Mutating a minibinder against a Bacteroidota thioredoxin

The target is a thioredoxin from Bacteroidota, a member of a family of small proteins known for thiol–disulfide exchange. The site combines a helical stretch with neighbouring loops.

The target sequence, which may be one domain of the protein, is: MDWFQGSPQELEDAVSGSPISAFYISTENCNVCNSLRPKIVEFFSEKFPDVHLTIFRSELYPRWSAQNSIFTAPVLLIFADGKEAMRFGRSISFSELEEKLDRLQELMG

The starting design is a helical minibinder of 94 residues: DDEIVRLFKELRRQLRAALREAEANPAPDPEDLHELRQYLSMLEALEALYRDAKDASERRKLRAALRQFYRVVSEALADLFGELRDHRRRRLRR

Every structure and binding outcome here is a computed prediction, with no experimental measurement behind it.

At the start, the binder's second helix lays H34 against target E28, Q38 against target E59 and A45 against target P62. Binder M42, L46 and L49 together cover target R63, S65, A66, Q67 and F71. From the third helix, binder Q68, F69 and V72 also meet target F71. Each mutant is made from the best design so far, called the template, and compared with it. All mutations are in the binder.

L11I/Q14D/E35M is expected to raise affinity for the target. Positions 11 and 14 lie in the first helix and 35 in the second. None touches the target consistently before or after, so the contacts do not explain the gain. This mutant becomes the template.

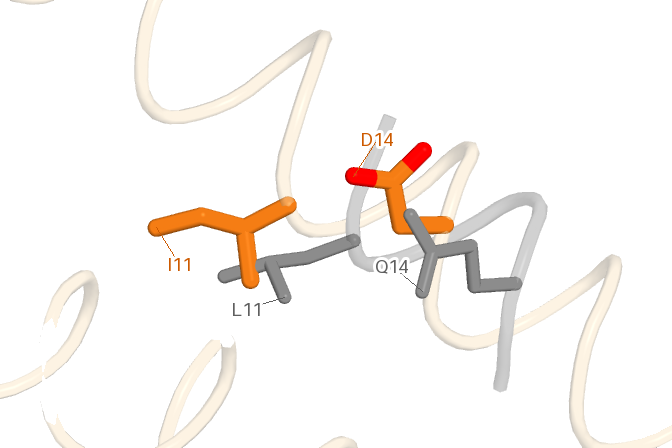
Binder L11I and Q14D, with no target residue near enough to draw; close-ups show old side chains in gray, new ones in orange and target residues in blue. Here and below, any dashes link polar atoms that lie close in one sampled model; the text follows the consensus of the predictions, so the two can differ.

The predicted grip of the Q38N/L49K mutant loosens sharply. In the template, binder Q38 rests on target E59, and binder L49 on target R63, A66 and Q67, but the mutant cannot be placed reliably. Lysine may be repelled by the target's arginine, though the shorter asparagine could also contribute.

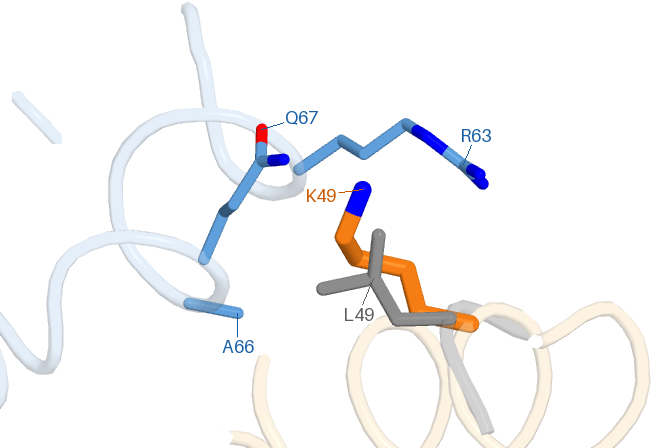
Binder L49K, overlaid on the template's pose, with target R63, A66 and Q67.

With F69L, modelled binding deteriorates. The leucine still meets target F71, and binder Q38 gains a hydrogen bond to target S58. However, binder M42 and L49 leave target A66, and binder A45 leaves target P62. The larger aromatic ring may help seat the neighbouring helix.

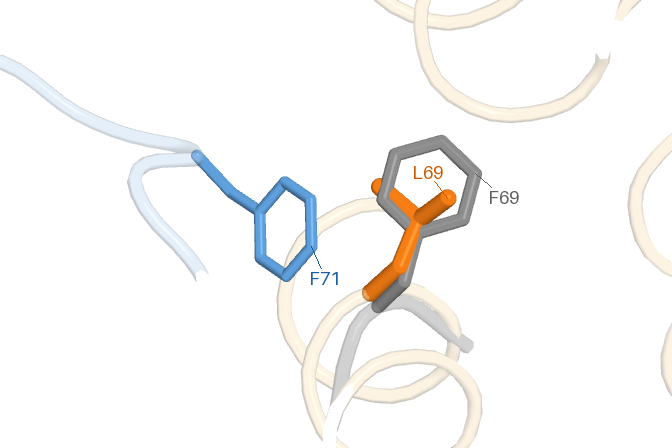
Binder F69L with target F71.

Following V5D/H34Y/Q38E, the complex shows greatly impaired computed binding. Binder H34 only grazes target E28 and E59 in the template, whereas the tyrosine hydrogen-bonds to target T27 and lies against target C30. Binder E38 gives up target E59, perhaps through charge repulsion, and merely brushes target T27 and F71. Binder M42 and A45 lose target A66 and P62, respectively, while position 5 stays out of contact. The new hydrogen bond comes with lost packing elsewhere.

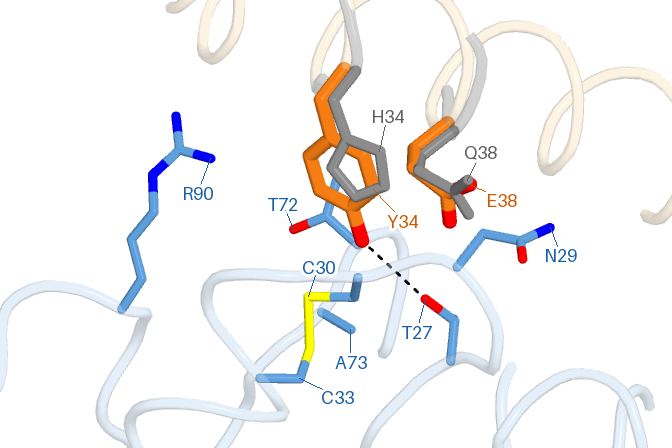
Binder H34Y and Q38E, with the template overlaid on the new pose, near target T27, N29, C30 and C33.

M42F is predicted to weaken binding. The methionine lies against target S65, A66 and F71, and phenylalanine exchanges S65 for target I70. Farther along the helix, a salt bridge that the template makes between binder D52 and target R63 disappears. The rigid ring may change how the helix sits.

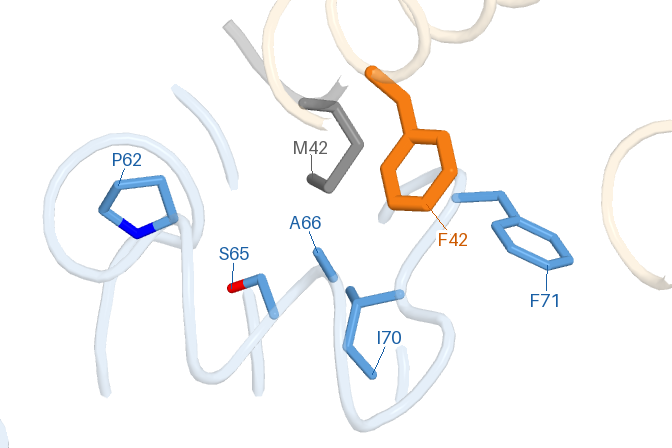
Binder M42F with target P62, S65, A66, I70 and F71.

The model suggests that M42I/A53I leaves affinity lower than before. Binder I42 keeps target F71 but loses S65 and A66, and binder L46 parts from target F71, although binder Q38 gains a hydrogen bond to target S58. Position 53, in a binder loop, makes no lasting contact in either form. This mutant cannot tell us which mutation is responsible.

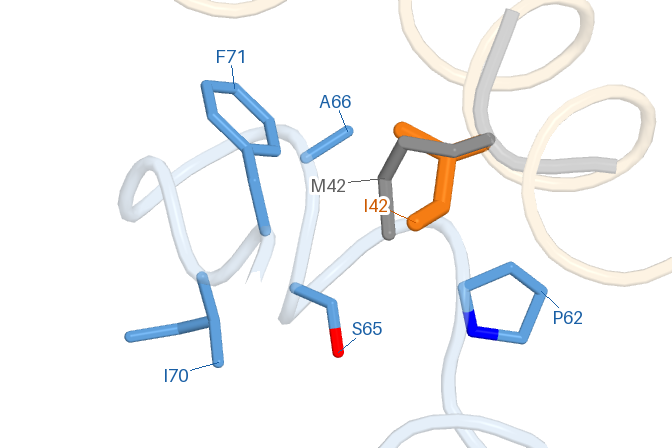
Binder M42I with target P62, S65, A66, I70 and F71.

A48N is expected to lower affinity. The alanine, in the second helix, only skims target R63, and asparagine finds no stable partner. Yet binder M42 loses target A66, binder A45 loses target P62, and binder D52 loses its salt bridge. A small residue at this edge may let the helix settle closer.

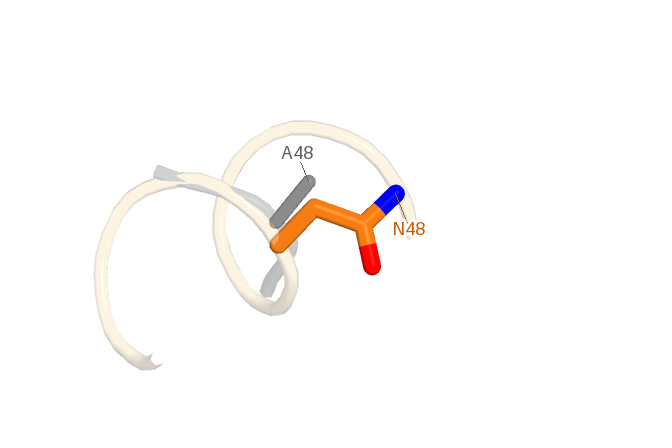
Binder A48N, with the template overlaid on the new pose and no target residue near enough to draw.

The modelled grip of the L49I/D52E mutant probably loosens. Glutamate preserves the salt bridge to target R63. Isoleucine also touches that arginine, but misses target A66 and Q67, which leucine reaches. Branching nearer the backbone may fit this patch less well, though the two mutations are not separated.

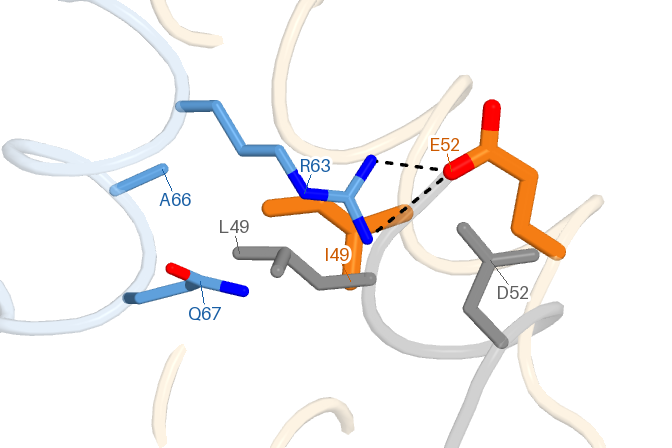
Binder L49I and D52E with target R63, A66 and Q67.

With D52Q, predicted binding falls far below that of the template. The salt bridge to target R63 becomes a hydrogen bond from a neutral amide. Since this is the only mutation, it suggests that the negative charge matters and that hydrogen bonding is a poor substitute.

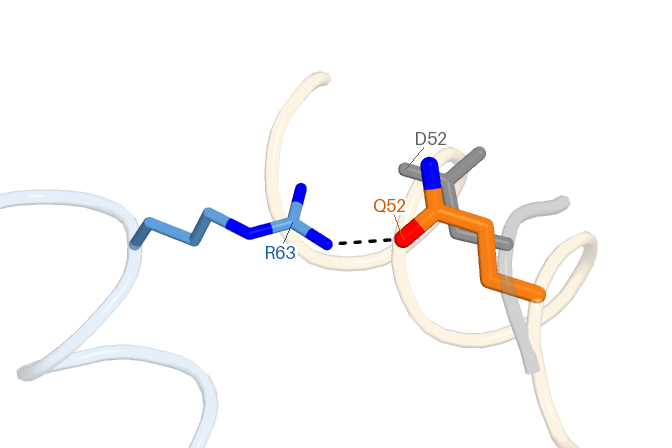
Binder D52Q with target R63.

Following L46R/V72L, computed binding is severely impaired. Binder L46 ordinarily sits against target A66 and F71, with binder V72 on the same ring, and the mutant has no dependable bound arrangement. Forcing a charge into this nonpolar cluster is a plausible cause, although extra bulk at 72 may add to it.

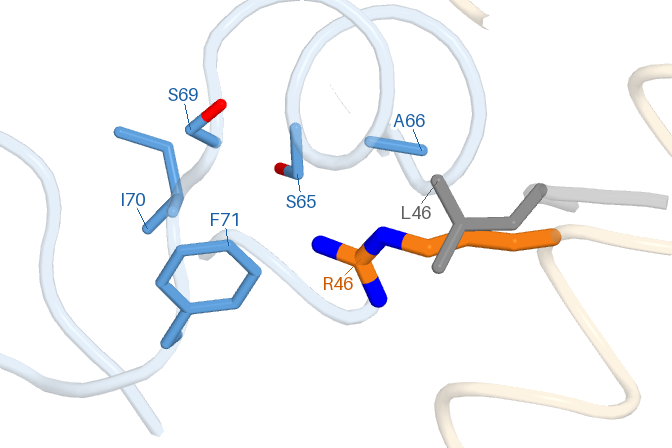
Binder L46R with target S65, A66, S69, I70 and F71.

The expected effect of Y39A/M42F/L49F is to weaken binding. Binder position 39 loses its faint touch on target F71, binder F42 again trades target S65 for I70, and binder F49 trades target Q67 for P62. The whole binder shifts, separating its Q38, A45 and L46 from target E59, P62 and F71, respectively. The new rings may be too bulky for the original fit.

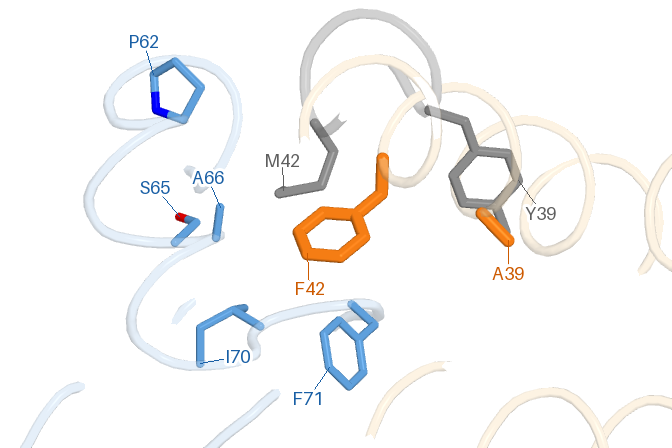
Binder M42F and Y39A with target P62, S65, A66, I70 and F71.

The model suggests that E10R/Q38H leaves affinity much higher than before. Histidine keeps the glutamine's contact with target E59 and also both hydrogen-bonds to and rests against target S58. Binder M42 now reaches target P62 as well. Position 10, in the first helix, has no persistent contact before or after, so H38 is the likelier contributor, though it is not tested alone. Earlier mutants gain a hydrogen bond to S58 and still do worse, so the ring's packing may matter too. This mutant becomes the template.

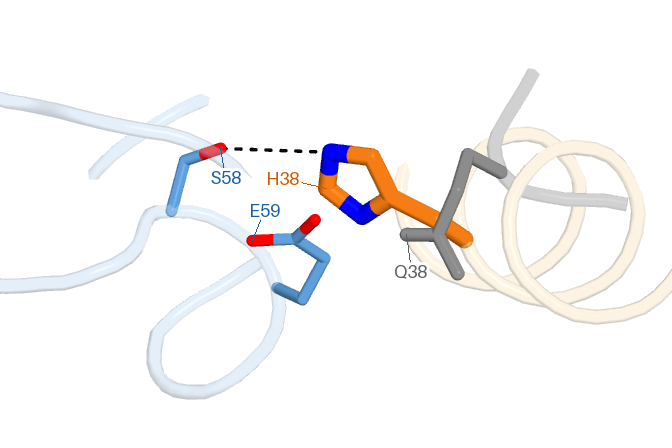
Binder Q38H with target S58 and E59.

H38Q/L49Q/F69W is expected to lower affinity greatly. It removes the histidine from target S58 and E59, makes the residue facing target R63, A66 and Q67 polar, and enlarges the ring beside target F71. No trustworthy pose emerges, and any of these mutations could contribute.

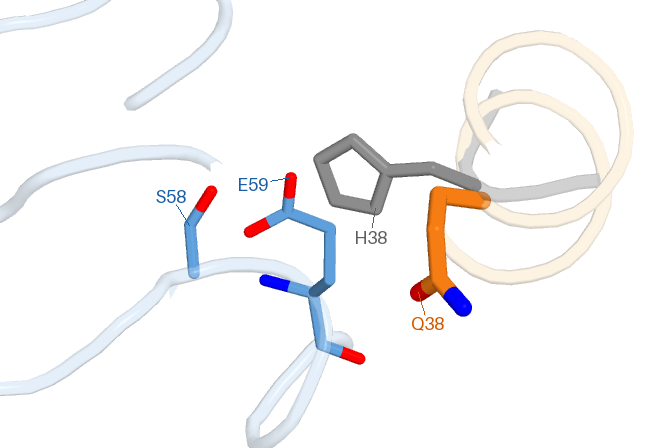
Binder H38Q, overlaid on the template's pose, with target S58 and E59.

The predicted grip of the A48R/F69V mutant loosens drastically. Its position on the target is uncertain, so we can reason only from the template. Arginine would bring a positive charge close to target R63, and valine would offer target F71 much less surface than phenylalanine does.

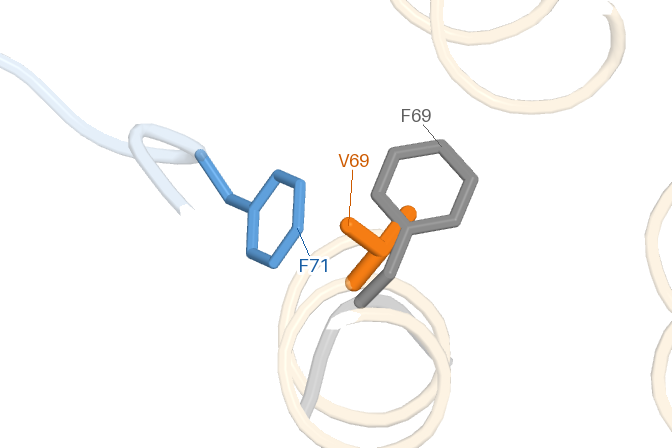
Binder F69V, overlaid on the template's pose, with target F71.

With E21D, modelled binding holds about steady. This first-helix position keeps its charge, and neither side chain engages the target consistently. The template retains E21.

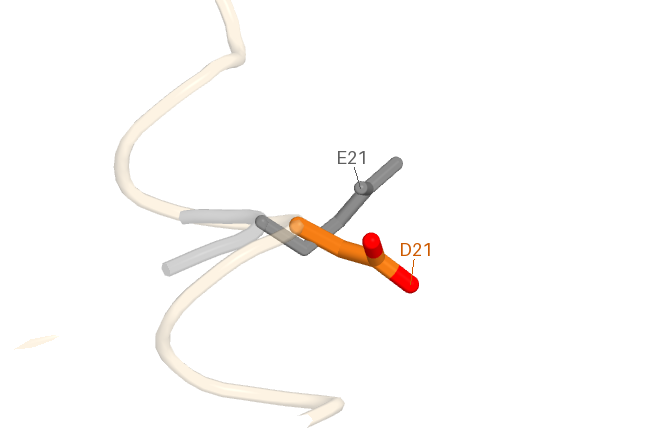
Binder E21D, with no target residue near enough to draw.

Following V72R, the complex shows impaired predicted binding. In this template the valine touches target F71 and T72, and so does the arginine, so the contacts alone do not explain the loss. A long, charged side chain may be costly beside the target's aromatic ring.

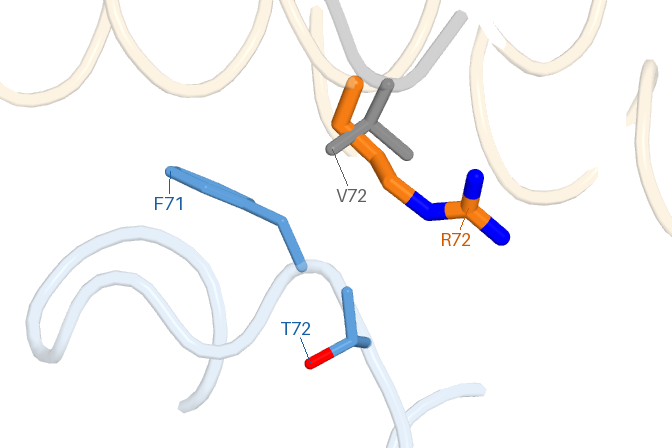
Binder V72R with target F71 and T72.

M42I, this time alone, is predicted to strengthen binding. Methionine touches target P62, S65, A66 and F71, while isoleucine keeps only P62 and F71. The narrower footprint does not explain the gain, though a less flexible side chain may cost less to fix in place. The earlier M42I mutant carries A53I and lacks E10R/Q38H, and either difference could account for the reversal. This mutant becomes the template.

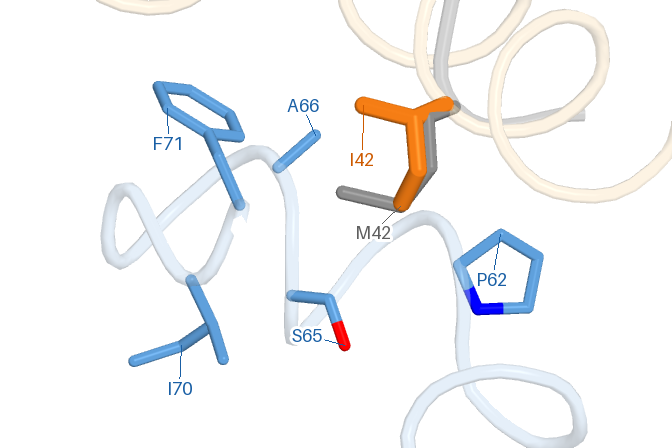
Binder M42I with target P62, S65, A66, I70 and F71.

The model suggests that E21D, made on this template, leaves affinity about where it was. Again neither residue has a lasting contact with the target, and the mutation is not kept.

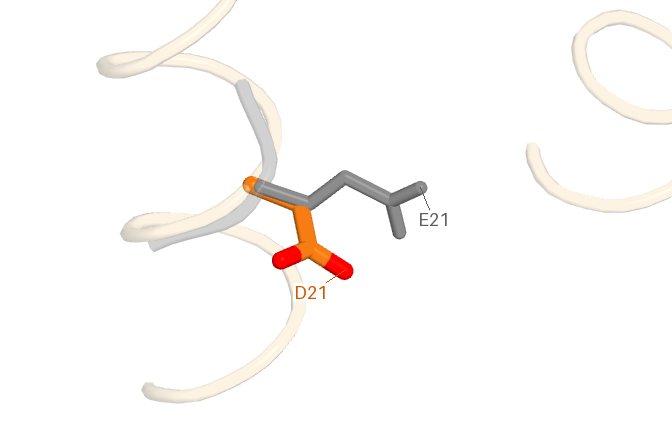
Binder E21D, with no target residue close enough to show.

The best design overall carries E10R/L11I/Q14D/E35M/Q38H/M42I. It is predicted to bind far better than the starting design, and its interface is modelled with confidence.

Its sequence is: DDEIVRLFKRIRRDLRAALREAEANPAPDPEDLHMLRHYLSILEALEALYRDAKDASERRKLRAALRQFYRVVSEALADLFGELRDHRRRRLRR

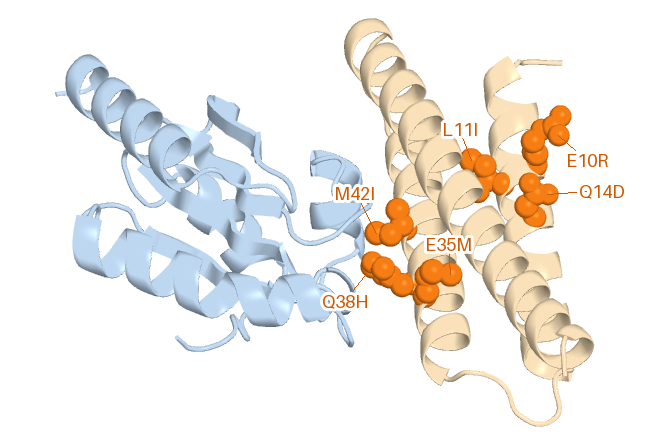
The final complex, with the target in pale blue, the binder in pale orange and side chains that differ from the start as orange spheres.

The predictions favor a binder that surrounds target F71 with mostly nonpolar side chains: I42, L46, F69 and V72, joined by Q68. Along the target's helical stretch, they favor binder H38 against target S58 and E59, binder A45 and I42 against target P62, and binder L49 across target R63, A66 and Q67. They also favor a negative charge at binder position 52 to pair with target R63, and a small alanine at 48. At the other end of the interface, binder E31 meets target N29, while binder H34 rests on target E28 and E59 and hydrogen-bonds to the latter.

The single mutations argue against neutralizing binder D52, shrinking F69, or placing phenylalanine at 42, asparagine at 48 or arginine at 72. Charged or polar replacements for binder L46 and L49 also look unfavorable, although they appear only in combinations. Isoleucine at 42 is favored in the design that carries R10, H38 and A53, and should not be assumed to help in every background.